Nanobody design against archaeal ribosomal protein S9

The surface that the nanobody covered on archaeal 30S ribosomal protein S9 was mostly helical, a mix of exposed hydrophobic side chains and polar ones, with loops at its edge. All structures and changes in binding described here came from computational prediction, and none was measured in the lab.

Target sequence: MAKKTGKDTISTGKKKTATARASFKEGKGEVRINSHPLEQWGSDYERGIIMEPLQIAQSYISNCDISVNVIGGGRMGQAVATRTAIARGIYKWSKNNEKLRQAFLEYDNKLLAGDSRLKEACKPGRSKARARRQKSYR

Starting nanobody (VHH) sequence: QVQLQESGGGLVQAGGSLRLSCVASGRTVSNDTMVWFRQAPGKERKFVAAILLKIRFYAESVKGRFTISRDNAKNTVHLQMNSLKPEDTAVYYCHSIYLLDGEEYWGKGTQVTVSS

Residues are numbered sequentially along each chain, without an antibody numbering scheme. In the starting model, the binder's CDR1 and CDR2 gathered around the target helix bearing M51, Q55 and Q58. CDR3 lay against target I56 and Y60 and reached K99, while binder V35 and F47 rested on target Y137. Each candidate carried one or more swaps in the binder and was compared with the incumbent, the best design up to that point.

The first candidate was L99→W, in CDR3, where the leucine packed against target Q55 and I56. Predicted affinity fell far below that of the starting design, which remained the incumbent. The model could not place the variant with confidence, so there were no new contacts to read. The much larger indole ring may have been hard to accommodate among the neighbors it had in this design.

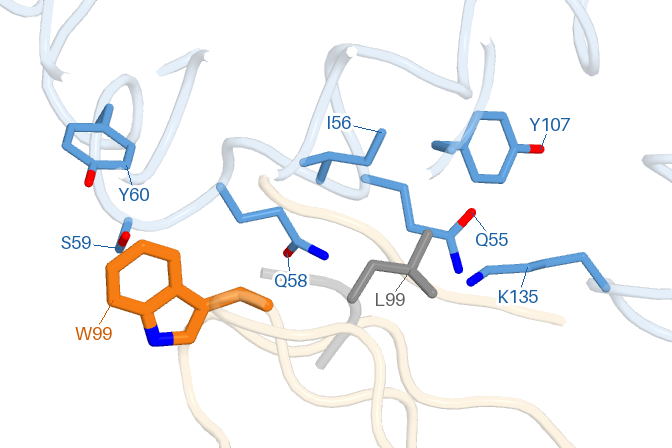
L99→W laid onto the earlier design's pose near target Q55, I56 and Y107, with the old side chain in gray, the new one in orange and target residues in blue. These views use one predicted model apiece and draw its polar contacts as dashes; the text follows the consensus of the predictions, so the two can differ.

G102→K added a side chain at a CDR3 position that had made no steady contact with the target. The predicted binding improved, and this candidate became the incumbent. The lysine formed a salt bridge with target E106. A long, positively charged side chain probably helped by reaching an acidic residue that glycine could not engage.

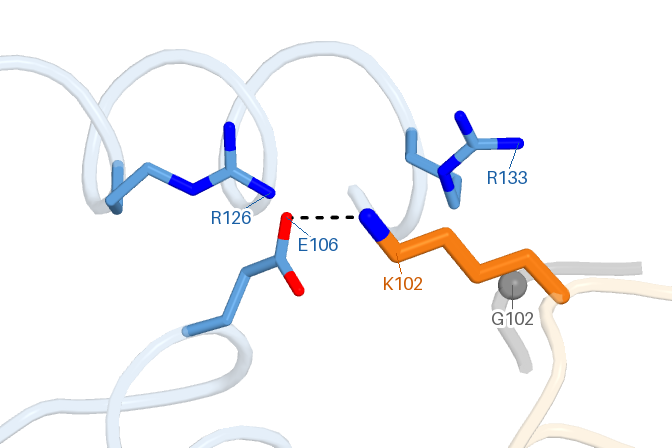
G102→K shown with target E106, R126 and R133.

L52→F enlarged a CDR2 residue that lay against target L54, Q55 and Q58. In the prediction, the swap strongly disfavored complex formation, and it was dropped. The phenylalanine kept those neighbors and also reached target M51, so the contacts alone did not explain the loss.

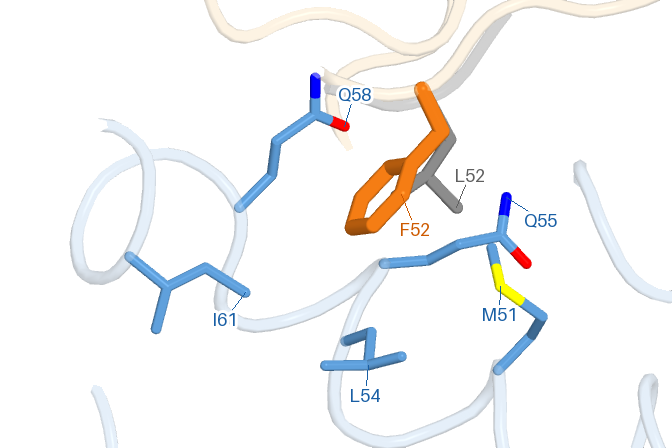
L52→F shown with target M51, L54, Q55 and Q58.

I97→P/Y98→V/L100→A changed a stretch of CDR3. Binder I97 had grazed target Q55, binder Y98 had hydrogen-bonded to target S59, and binder L100 had packed against the target's Y60, K99 and L100. Modelled affinity decreased sharply, and the incumbent stayed. No reliable pose emerged. The swaps removed a hydroxyl, trimmed a hydrophobic contact and constrained the backbone with proline, and any of these could have been responsible.

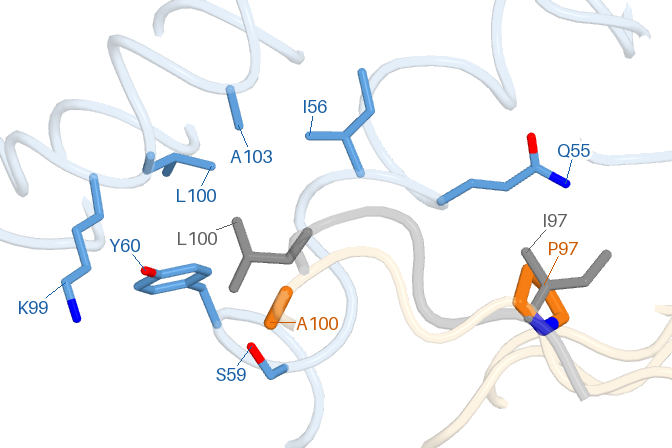
L100→A and I97→P shown with target Q55, Y60, K99 and L100.

L53→Y/I55→W/L99→W put aromatic rings in place of aliphatic side chains. In CDR2, L53 had touched target Q58, I61 and S62, with a backbone hydrogen bond to Q58, and I55 had touched target V31 and E39. In CDR3, L99 still sat on target Q55 and I56. Binding was predicted to weaken greatly, and the set was discarded. The pose was again uncertain. Because L99→W had already done poorly alone, this result said little about the CDR2 swaps.

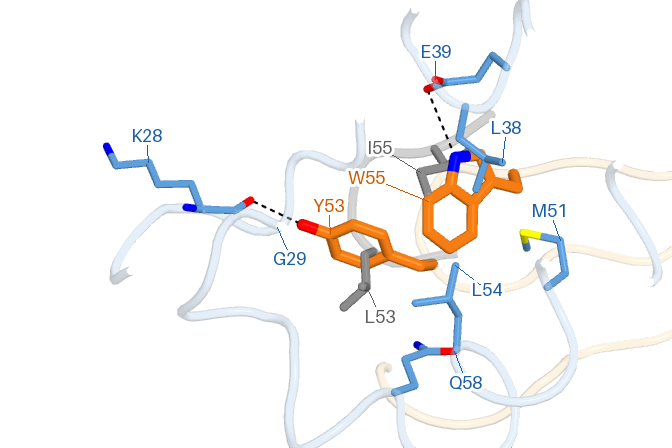
I55→W and L53→Y shown with target K28, G29, E39 and Q58.

F57→I replaced a CDR2 ring that rested on target M51. The computed result favored complex formation, and the swap joined K102 in a new incumbent. Isoleucine kept the M51 contact, and nearby binder K54 now packed against target G29. The smaller hydrophobic side chain may have let CDR2 settle closer to that target loop while still covering the methionine.

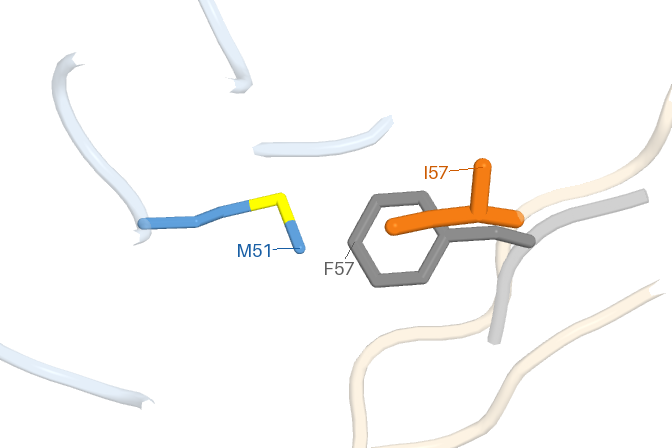
F57→I shown with target M51.

L52→F came up again, now alongside I57, with the leucine touching target Q55 and Q58. Predicted affinity roughly matched the incumbent's, and the swap was not kept. The ring added contacts with target M51 and L54, but binder T33 lost its packing on target Q55 and binder L53 lost its backbone hydrogen bond to target Q58. Those gains and losses may have cancelled. The contrast with the earlier attempt suggested that a ring fitted here more easily once position 57, which also touched target M51, was smaller.

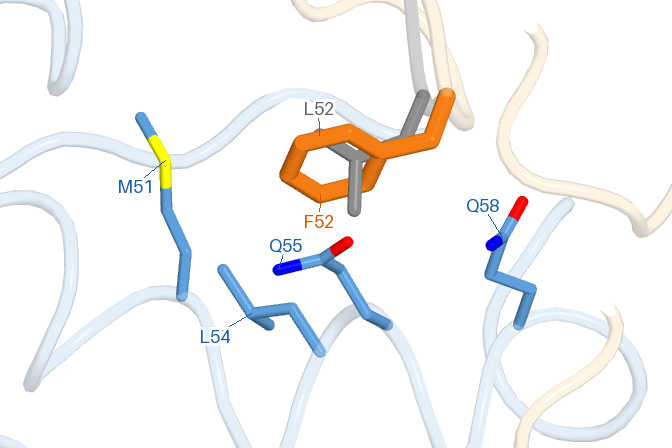
L52→F shown with target M51, L54, Q55 and Q58.

N31→L made a polar CDR1 residue hydrophobic where it lay against target Q58 and S59. The model called binding much weaker, and the incumbent stood. Leucine still touched S59 and made a backbone hydrogen bond to Q58. However, binder T33 lost both its hydrogen bond and its packing with target Q55, and the backbone bond from binder L53 to target Q58 disappeared. The leucine seemed to have disturbed the polar network around these glutamines.

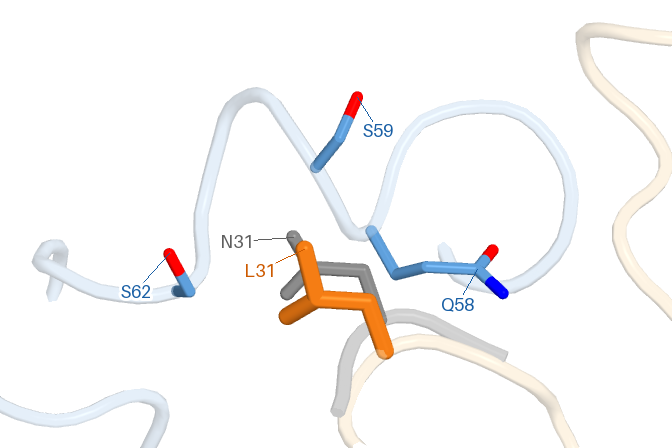
N31→L shown with target Q58, S59 and S62.

I97→D/L99→W/D101→E altered CDR3 where I97 brushed target Q55, L99 packed on target Q55 and I56, and D101 formed a salt bridge with target K99. The combination was predicted to disfavor complex formation and was set aside. The aspartate paired with target R132, the tryptophan lay against target I56, Y107 and A129, and the glutamate preserved the bridge to K99. Yet binder T33 again lost its hydrogen bond and packing with target Q55, which the tryptophan did not touch either. Loosening that central contact may have outweighed the additions, though no single swap could be blamed.

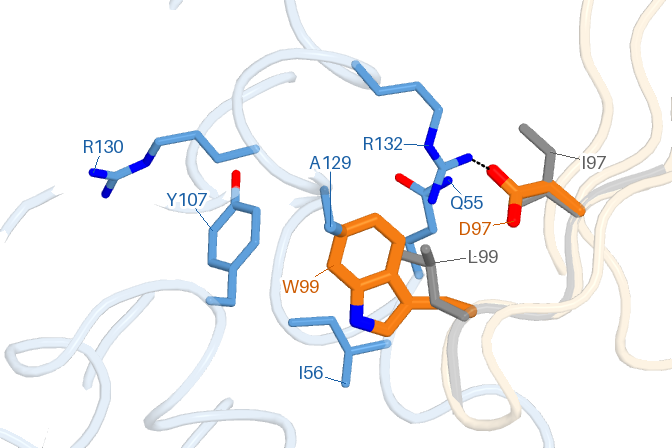
L99→W and I97→D, with the old binder laid onto the new pose, near target Q55, I56, Y107 and R132.

N31→S/T33→S/I55→A shortened side chains in CDR1 and CDR2. Binder N31 had touched target Q58 and S59, T33 had hydrogen-bonded to target Q55 and Q58, and I55 had rested on target E39. Expected affinity dropped steeply, and none of the swaps was retained. S31 made no steady contact, S33 kept only a backbone hydrogen bond to Q58, and A55 still touched E39. The pose shifted, bringing binder F37 against target S136 and binder E44 into a salt bridge with target K135. Meanwhile, binder L52, L99 and L100 lost target Q58, Q55 and Y60, respectively. The shorter side chains probably held the central helix too loosely for the new framework contacts to compensate.

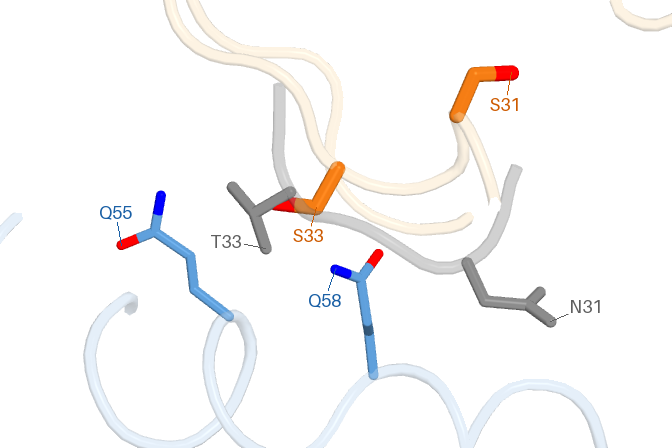
T33→S and N31→S, with the old binder laid onto the new pose, near target Q55 and Q58.

I97→V removed one carbon from a CDR3 side chain that only skimmed target Q55. Predicted binding was essentially unchanged, so the incumbent stayed. Valine made the same marginal contact, suggesting that the extra carbon had contributed little.

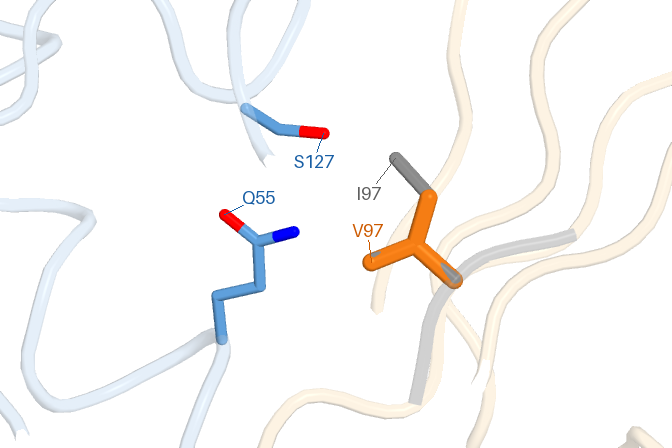
I97→V, with the old binder laid onto the new pose, near target Q55 and S127.

K54→R/I57→F/I97→Y enlarged residues in CDR2 and CDR3. Binder K54 had packed against target K28 and G29, I57 against target M51, and I97 lightly against target Q55. By prediction, complex formation became far less favorable, and the candidate was dropped. It had no trustworthy pose. Restoring F57 undid an earlier gain and plausibly contributed, but its share could not be separated from those of the arginine and tyrosine.

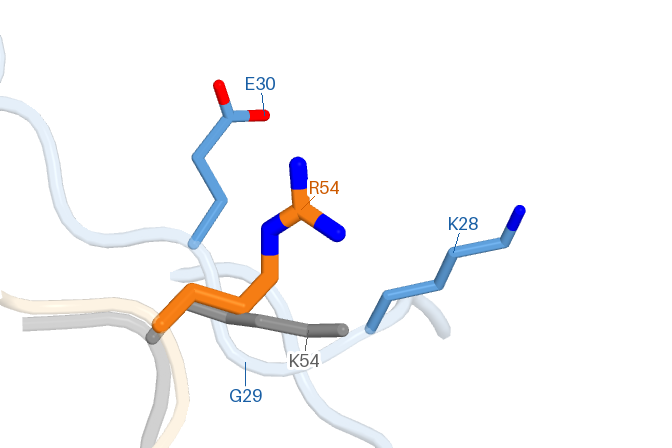
K54→R shown with target K28, G29 and E30.

L52→F/I97→D/L99→W combined swaps around target Q55, which binder L52 and L99 both packed against and I97 grazed. L52 also touched target Q58, and L99 touched target I56. Predicted affinity increased, and all three swaps entered the incumbent. F52 covered target M51, Q55 and Q58, W99 kept Q55 and I56 while adding target Y107, and D97 just reached target Y137. Binder T33, V35 and F47 also packed on Y137 again or for the first time. T33 lost its packing on Q55 but kept the hydrogen bond, while binder L53 lost its backbone bond to Q58.

Neither aromatic swap had helped alone, so the benefit appeared to depend on the combination. Compared with I97→D/L99→W/D101→E, this candidate had F52 and retained D101. Either difference might have allowed the tryptophan to reach target Y107 without displacing Q55 from its contacts.

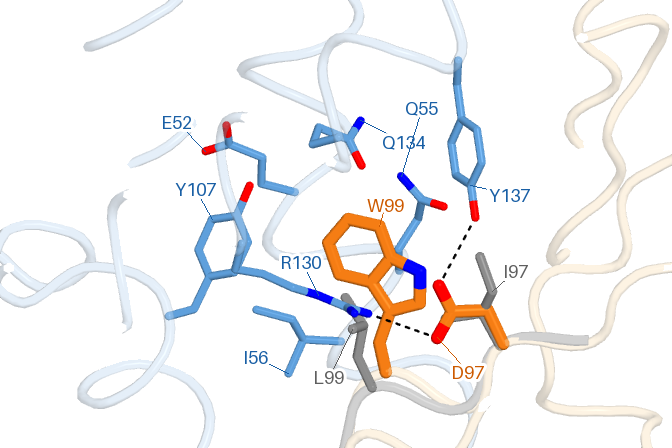
L99→W and I97→D, with the old binder laid onto the new pose, near target Q55, I56, Y107 and Y137.

T33→N/W99→I/D101→Y changed well-connected residues in CDR1 and CDR3. Binder T33 had hydrogen-bonded to target Q55 and Q58 and touched Y137, W99 had packed on target Q55, I56 and Y107, and D101 had paired with target K99. The binding prediction was much poorer, and the incumbent held. The model found no dependable pose. Altering the hydrogen-bonding group, shrinking the hydrophobic surface and removing the charge were all plausible causes.

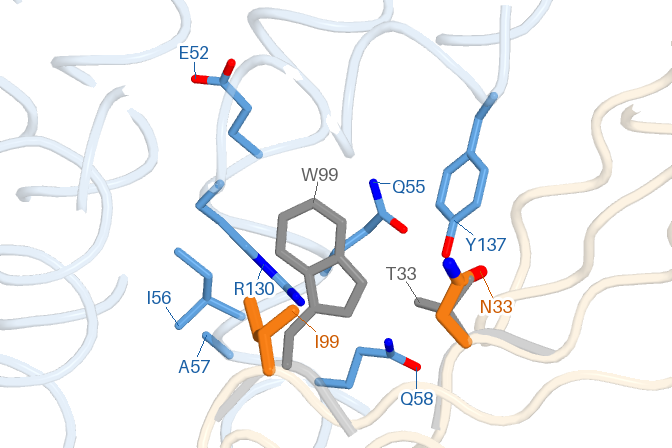
W99→I and T33→N laid onto the earlier design's pose near target Q55, I56, Q58 and Y137.

R56→S/Y98→I/D101→Y involved binder R56 in CDR2, which brushed target E39, and, in CDR3, Y98, which brushed target S59, and D101, the partner of target K99. The modelled swaps heavily disfavored complex formation and were not adopted. S56 still grazed E39, I98 had no steady contact, and Y101 lay against K99 without a salt bridge. Binder F52 gained target L54, but binder N31 lost target Q58, and binder T33 and V35 lost target Y137. The missing charge pair was a likely contributor, although the swap at 101 was never tested alone.

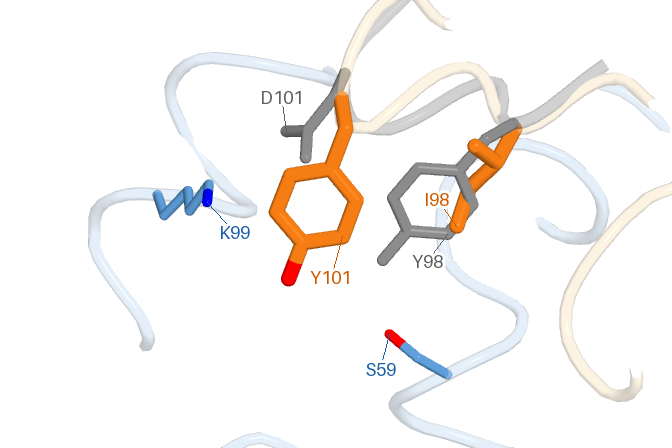
D101→Y and Y98→I shown with target S59 and K99.

F52→Y added a hydroxyl to the CDR2 ring that packed against target M51, Q55 and Q58. Computed affinity decreased greatly, and phenylalanine was retained. The variant could not be positioned confidently. The hydroxyl may have been crowded, or buried without a hydrogen-bonding partner.

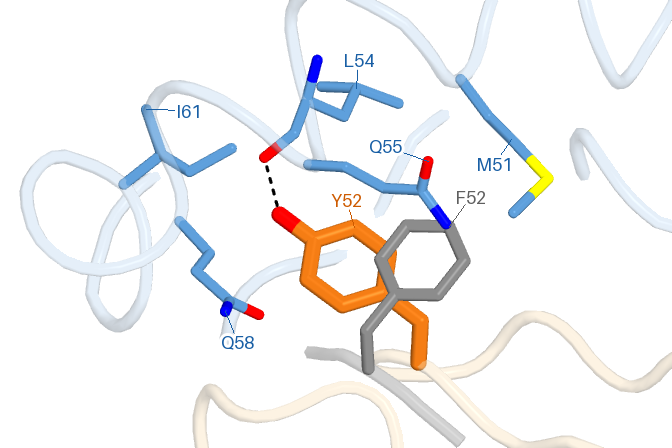
F52→Y shown with target M51, L54, Q55, Q58 and I61.

The best design overall carried L52→F/F57→I/I97→D/L99→W/G102→K. It was predicted to bind far better than the starting nanobody, and its interface was modelled with confidence.

Final sequence: QVQLQESGGGLVQAGGSLRLSCVASGRTVSNDTMVWFRQAPGKERKFVAAIFLKIRIYAESVKGRFTISRDNAKNTVHLQMNSLKPEDTAVYYCHSDYWLDKEEYWGKGTQVTVSS

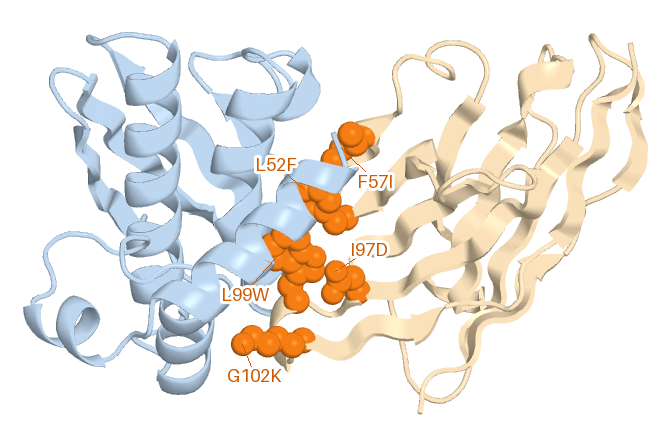
The whole final complex, with the target in pale blue, the binder in pale orange and the side chains that differ from the start as orange spheres.

Taken together, the predictions favored a polar hold on target Q55 and Q58 with hydrophobic packing around it. Binder T33 supplied the hydrogen bonds with N31 beside it, and candidates that changed either did poorly. Target M51 was better served by isoleucine than phenylalanine at binder position 57. Phenylalanine at 52 and tryptophan at 99, the latter reaching target I56 and Y107, were favored only as a set with D97, in a design already carrying I57. The remaining packing came from binder L53 on target I61, binder K54 and I55 at the target's G29 and E39, binder L100 on target Y60, and binder T33, V35 and F47 on target Y137.

At the CDR3 edge, the predictions favored complementary charges: lysine at binder 102 for target E106 and, on less direct evidence, aspartate at binder 101 for target K99. They argued against leucine at binder 31, tyrosine at 52, shortening several contact residues at once, and adding large rings without regard to their neighbors, especially where extra contacts came at the cost of the hydrogen bond to target Q55.